A nanobody against a DUF3331 domain-containing protein

The target was a DUF3331 domain-containing protein from Burkholderiaceae.

Target sequence: MQTLAPAANGMRITILESSGDRLLVRWVESGKCHFGEQRWRLGIASRSGTCALSGQYIRRGQMVYRPAERPRPPNHTAMIAPEALAQRL

Starting nanobody, numbered sequentially along the chain: DVQLVESGGGVVQPGGSLRLSCVASGYTGNLNVYGWYRQAPGKEREKVAHIITPRYIYYADSAKGRFTISRDESKNTVYLQMNSLRPEDTAAYYCRALNVATGSTYWGQGTLVTVSS

Predicted structure:
Amino acid sequence: MQTLAPAANGMRITILESSGDRLLVRWVESGKCHFGEQRWRLGIASRSGTCALSGQYIRRGQMVYRPAERPRPPNHTAMIAPEALAQRL
Amino acid sequence: DVQLVESGGGVVQPGGSLRLSCVASGYTGNLNVYGWYRQAPGKEREKVAHIITPRYIYYADSAKGRFTISRDESKNTVYLQMNSLRPEDTAAYYCRALNVATGSTYWGQGTLVTVSS
């Protein structure tokens, strides 16, 4: 899985599927939460932050992938920049 | 196994338009990020555009305002609409695809665009 993020201790992120505006993400955050298959959708960043995959800066208002699960999951503030998916292109 | 086949290249006069197509075949699951590249004689290959989703598209400065990348997912086809063509757009144009889950990339064999009077 070439898109795993090295950015945080005890965290492993895998992109399982990508289709249209949707991702299916495996999210393993030791001591906090695990999602074997979590649905994410393209939306707008409500705050600045960093991409969970690449660590790149994300500006408020930027288009990003965010968790789209209900009820709100523990990692609801996590973001993935679309550019992180295309780094090898 | 994945194959990308470009078509739609040809000879046009300056100011003209062309529409390039790239058809993906074989195992195309998770083949969702596409780019168009070009290489003029004696020059390095350069990215022209890429598409991650219909709502997230990148254009090189040389293409902005003149070229449009789009995708028809039902046909596994990516397009490059090229308008207001100039002689400096003369190049071989290549489609590239990325499988996001595996990180594998694929190239087409190219289609030639010549812009001359």

All structures and binding effects were computed, and none was tested by experiment.

We began with Arg55 to Phe in the binder's CDR2. The arginine formed a salt bridge with target Asp21, hydrogen-bonded to the Leu42 backbone and rested against Met63. Relative to the running best, the edit made the predicted interaction much weaker. The model could not place the binder reliably, probably because phenylalanine supplies neither charge nor hydrogen bonds.

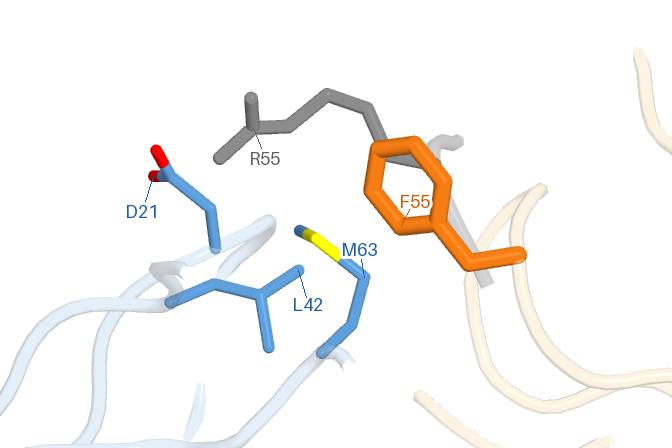
Arg55 to Phe near target Asp21, Leu42 and Met63, with the old side chain gray, the new orange and the target blue. Throughout, dashed lines are the polar contacts of just the one model drawn; the text counts only contacts that most of the models share.

Next came Arg55 to Tyr, replacing the same partner of Asp21. Here we saw looser predicted binding, again without a dependable pose. A hydroxyl apparently could not stand in for the positive charge.

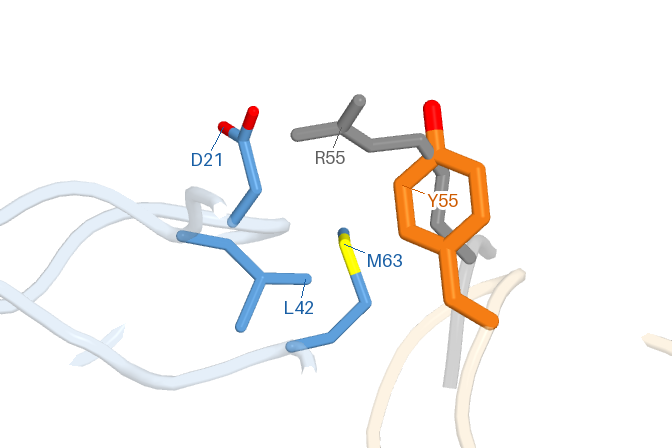
Arg55 to Tyr near target Asp21, Leu42 and Met63.

We then paired Gly35 to Asp in CDR1 with Tyr56 to Phe in CDR2. The glycine grazed target Leu89, while the tyrosine lay against Met63, Pro82 and Glu83, hydrogen-bonding to the glutamate. This variant was modeled as a far worse binder than the running best. Its placement was uncertain, and either the added charge or the missing hydroxyl could have been responsible.

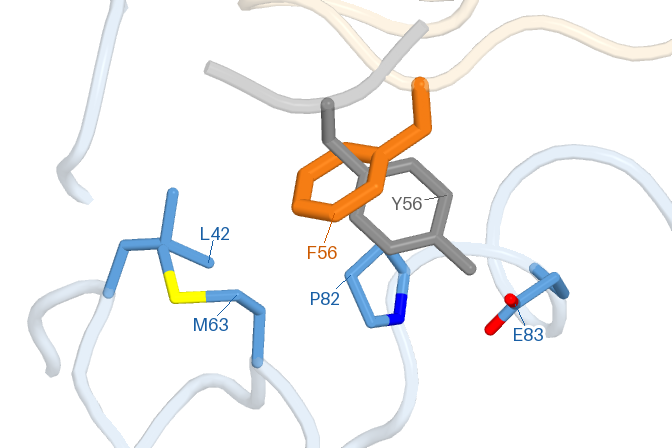
Tyr56 to Phe near target Leu42, Met63, Pro82 and Glu83.

Thr53 to Met changed a CDR2 residue that touched target Gly20, Asp21 and Leu42 and hydrogen-bonded to Asp21. It appeared highly detrimental to predicted binding. No trustworthy pose emerged, perhaps because methionine was too long to fit beside that target loop.

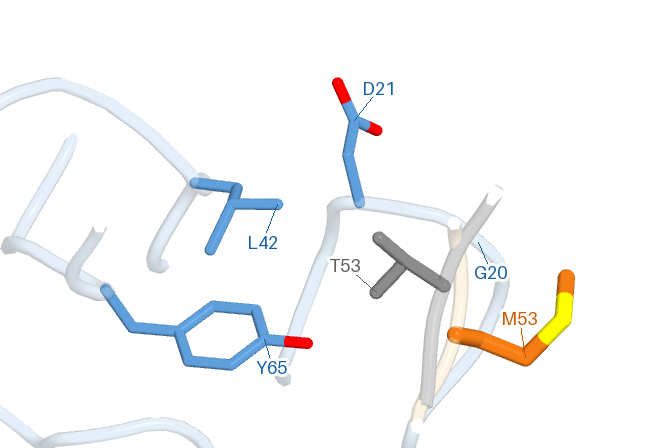
Thr53 to Met near target Gly20, Asp21, Leu42 and Tyr65.

Ala101 to Val, in CDR3, replaced a residue that only brushed target Met1, Gln2, Ile15 and Leu16. Our model estimated that it boosted binding, and it became the running best. Val101 packed against Glu17 and made a backbone-to-backbone hydrogen bond with Gln2, although binder Arg55 lost its bond to Leu42. The modest extra bulk plausibly seated CDR3 better against the target's strand.

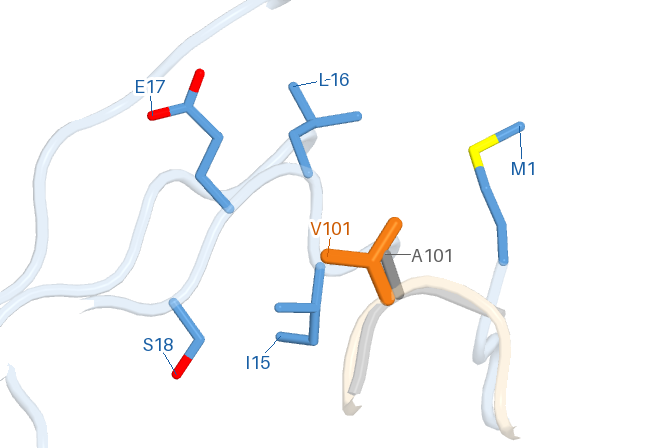
Ala101 to Val near target Met1, Ile15, Leu16, Glu17 and Ser18.

Tyr56 to Phe returned, now with Arg96 to Lys in CDR3. The tyrosine touched target Met63, Pro82 and Glu83, and the arginine touched Leu89. Scoring suggested essentially unchanged binding, so neither edit was kept. Phe56 lay against Leu42, Met63 and Pro82, and Lys96 still reached Leu89. The hydroxyl seemed dispensable here, making Asp35 the likelier cause of the earlier loss.

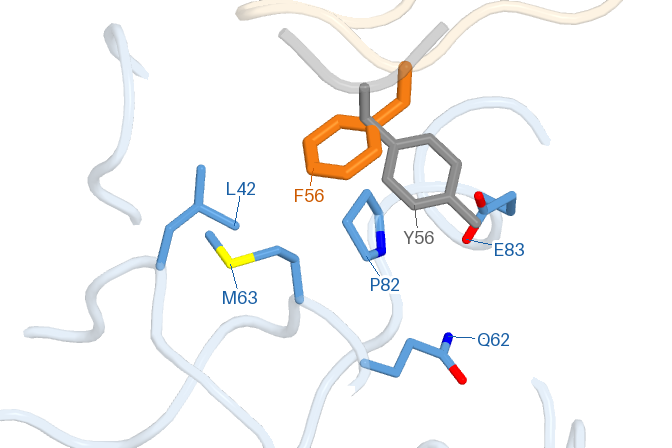
Tyr56 to Phe near target Leu42, Met63, Pro82 and Glu83.

Another variant combined Asn32 to Phe in CDR1 with Thr53 to Gly. The asparagine hydrogen-bonded to target Ser18 and the Gly20 backbone, and the threonine leaned on Gly20. Together they made the predicted interaction stronger, and both were carried forward. Phe32 reached Ser18, Leu23, Tyr65 and Leu85, while Gly53 scarcely met Gly20. Covering that largely hydrophobic patch may have outweighed the lost hydrogen bonds, though neither edit was tried alone.

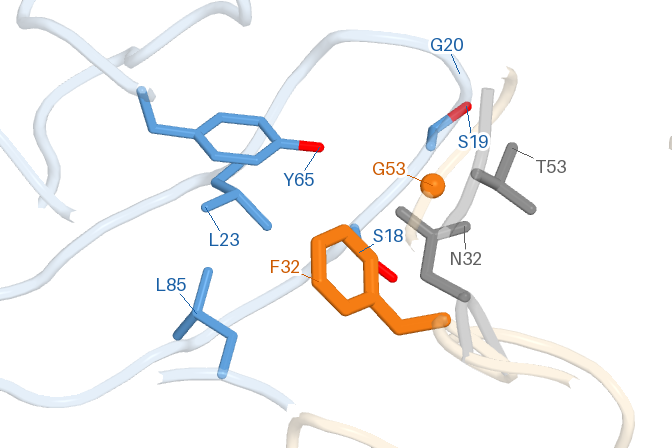
Asn32 to Phe and Thr53 to Gly near target Ser18, Gly20, Leu23, Tyr65 and Leu85.

We next introduced Tyr34 to Phe in CDR1 and Val101 to Leu. The tyrosine skimmed target Leu89, while the valine touched Leu16 and bonded to Gln2 through its backbone. We saw much looser predicted binding, with no convincing pose. Leucine may have fitted the strand poorly, or the hydroxyl may have supported the nanobody itself.

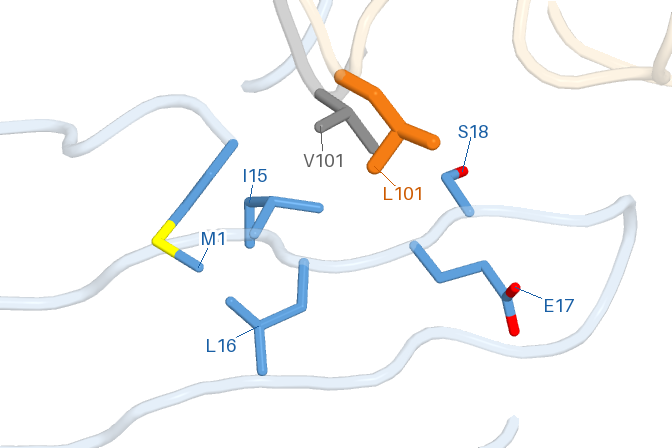
Val101 to Leu near target Met1, Ile15, Leu16, Glu17 and Ser18.

Leu98 to Pro came with Gly103 to Lys, both in CDR3. The leucine rested on target Leu89, and the glycine's backbone hydrogen-bonded to Arg88. This variant was predicted to be a far worse binder and could not be positioned reliably. Adding proline or removing glycine could each have distorted the loop.

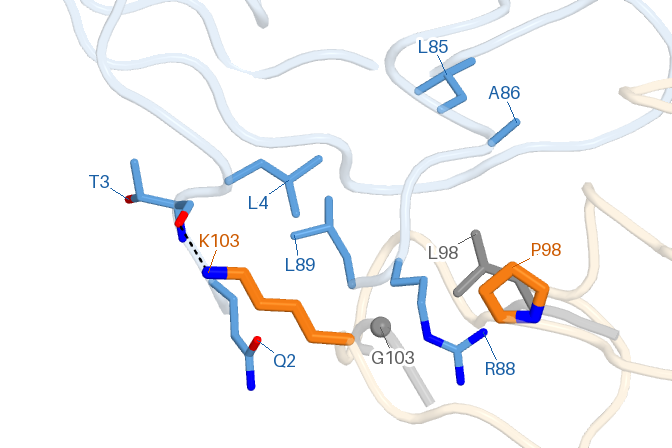
Leu98 to Pro and Gly103 to Lys near target Leu85, Ala86, Arg88 and Leu89.

Gly53 to Tyr put a ring where the binder had hardly touched target Gly20. It appeared strongly detrimental to computed binding. Tyr53 packed against Gly20, but neighboring Pro54 lost Gly20 and Asp21, and Phe32 lost Ser18. As with methionine, a large side chain here seemed to push the partners out of position.

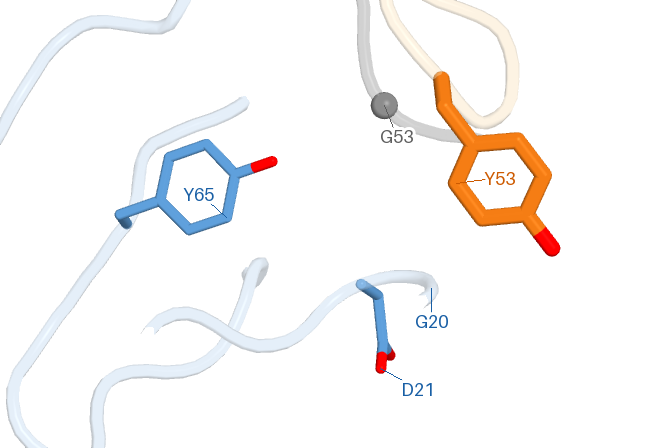
Gly53 to Tyr near target Gly20, Asp21 and Tyr65.

Leu98 to Glu altered the CDR3 contact with target Leu89. Our model estimated that it greatly diminished binding, and offered no credible pose. A carboxylate was probably a poor partner for this hydrophobic terminal residue.

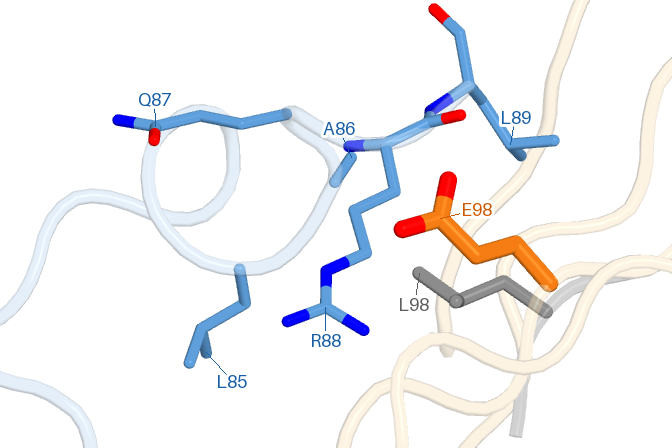
Leu98 to Glu, overlaid on the running best's pose, near target Ala86, Arg88 and Leu89.

Val33 to Ile enlarged a CDR1 residue lying against target Ala86 and Leu89. Scoring suggested about the same binding, and valine stayed. Ile33 added a contact with Leu85 while binder Phe32 lost its own, so the gain and loss may have canceled.

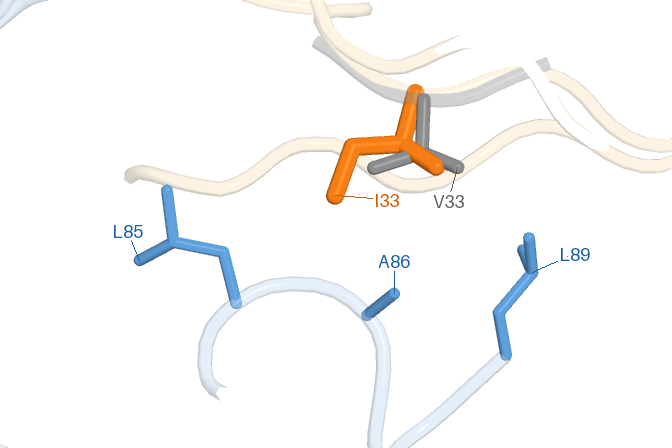
Val33 to Ile near target Leu85, Ala86 and Leu89.

Ile52 to Val shortened a CDR2 residue touching Pro82, Glu83 and Ala86 on the target's helix. Relative to the running best, it made the predicted interaction stronger, and it was kept. Val52 met Pro82 and Leu85, while binder His50 gained Leu89 and Leu98 gained Arg88. Two hydrogen bonds elsewhere disappeared, but the smaller side chain perhaps let the helix settle more snugly.

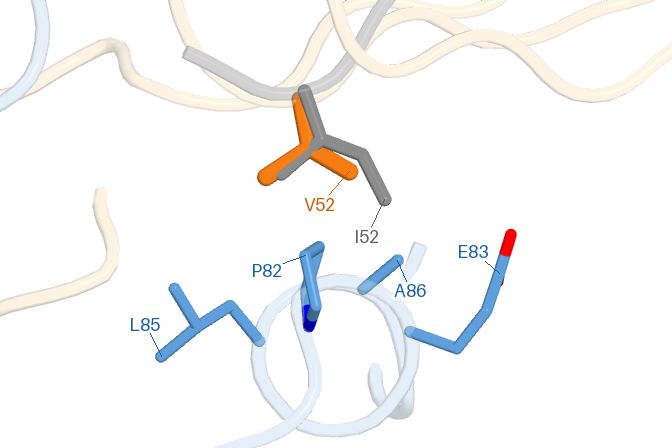
Ile52 to Val near target Pro82, Glu83, Leu85 and Ala86.

With Pro54 to Asp, we replaced a CDR2 residue resting on target Gly20. Predicted binding held steady, and proline remained. Asp54 kept that contact and added a backbone-to-backbone hydrogen bond with Gly20, a benefit possibly offset by placing negative charge near Asp21.

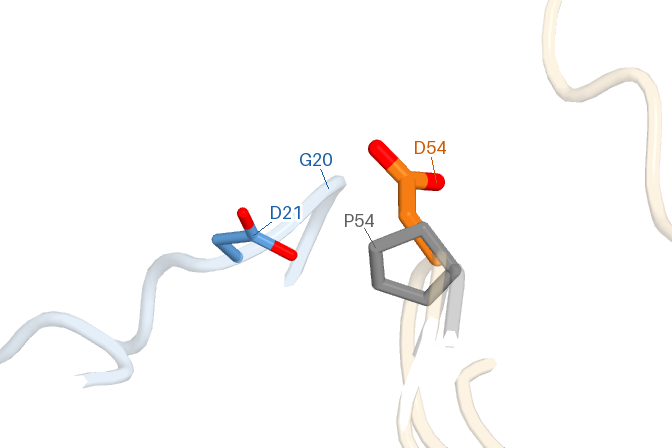
Pro54 to Asp near target Gly20 and Asp21.

Pro54 to Asn was then joined by Tyr58 to Gly, also in CDR2. The proline touched target Gly20, and the tyrosine just reached Glu83. This variant was modeled as a better binder and became the running best. Asn54 retained Gly20 and hydrogen-bonded through its backbone to Asp21, while Gly58 made no consistent contact. A neutral residue with a backbone donor may have suited this acidic loop, but the two edits could not be credited separately.

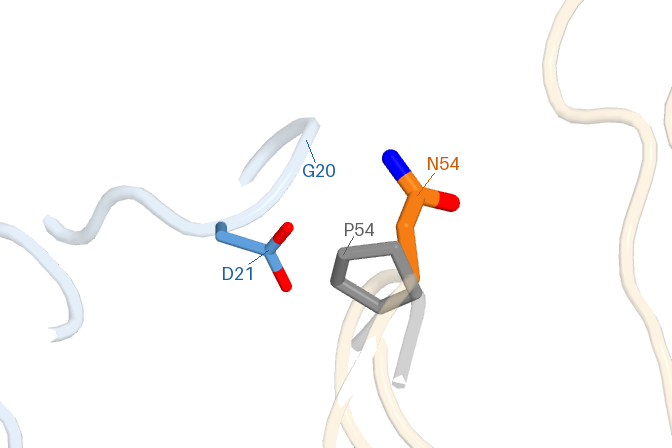
Pro54 to Asn near target Gly20 and Asp21.

We also tried Tyr34 to Ile with Val52 to Trp. The tyrosine lightly touched target Leu89, and the valine nestled among Tyr65, Pro82, Leu85 and Ala86. The pair appeared highly detrimental to predicted binding and left the pose unresolved. Tryptophan probably overfilled the space, although losing Tyr34 may also have mattered.

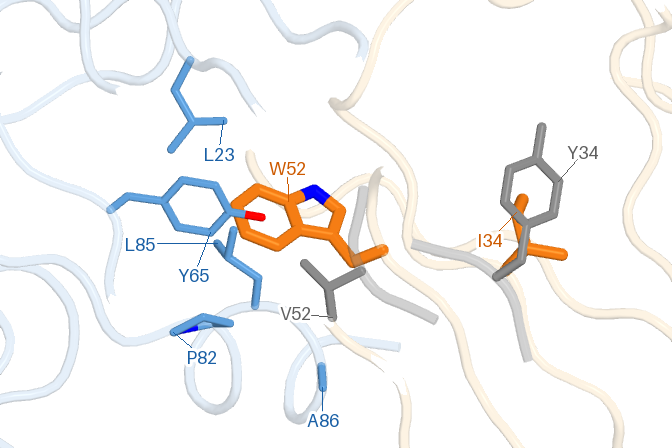
Tyr34 to Ile and Val52 to Trp, overlaid on the running best's pose, near target Tyr65, Pro82, Leu85 and Ala86.

The best design overall carried Asn32 to Phe, Ile52 to Val, Thr53 to Gly, Pro54 to Asn, Tyr58 to Gly and Ala101 to Val. It was predicted to bind far better than the start, with a confidently modeled interface.

Its sequence was: DVQLVESGGGVVQPGGSLRLSCVASGYTGNLFVYGWYRQAPGKEREKVAHIVGNRYIGYADSAKGRFTISRDESKNTVYLQMNSLRPEDTAAYYCRALNVVTGSTYWGQGTLVTVSS

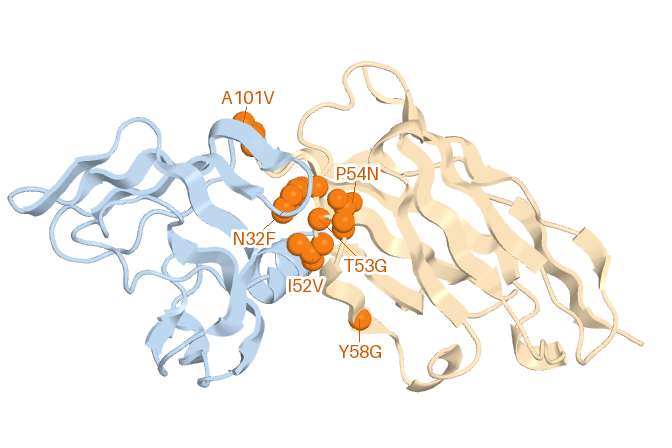
The final complex, with the target pale blue, the binder pale orange and the changed side chains as orange spheres.

The predictions favored a binder that answered target Asp21 with Arg55 and covered the nearby hydrophobic surface with well-sized side chains. That meant Phe32 against Leu23, Tyr65 and Leu85, a compact Val52 against the helix, and an aromatic ring at binder position 56 over Met63 and Pro82. Target Leu89 was best met by Leu98 and by valine or isoleucine at position 33, while Val101 suited the stretch from Ile15 to Glu17. Beside target Gly20, the preferred design had a tiny residue at 53 and a neutral, polar one at 54.

The predictions argued against aromatic replacements for Arg55, bulk at 53 and negative charge at 98. With less certainty, because the edits came in pairs, they also discouraged Asp35, Trp52, Pro98, Leu101, Lys103 and replacing Tyr34.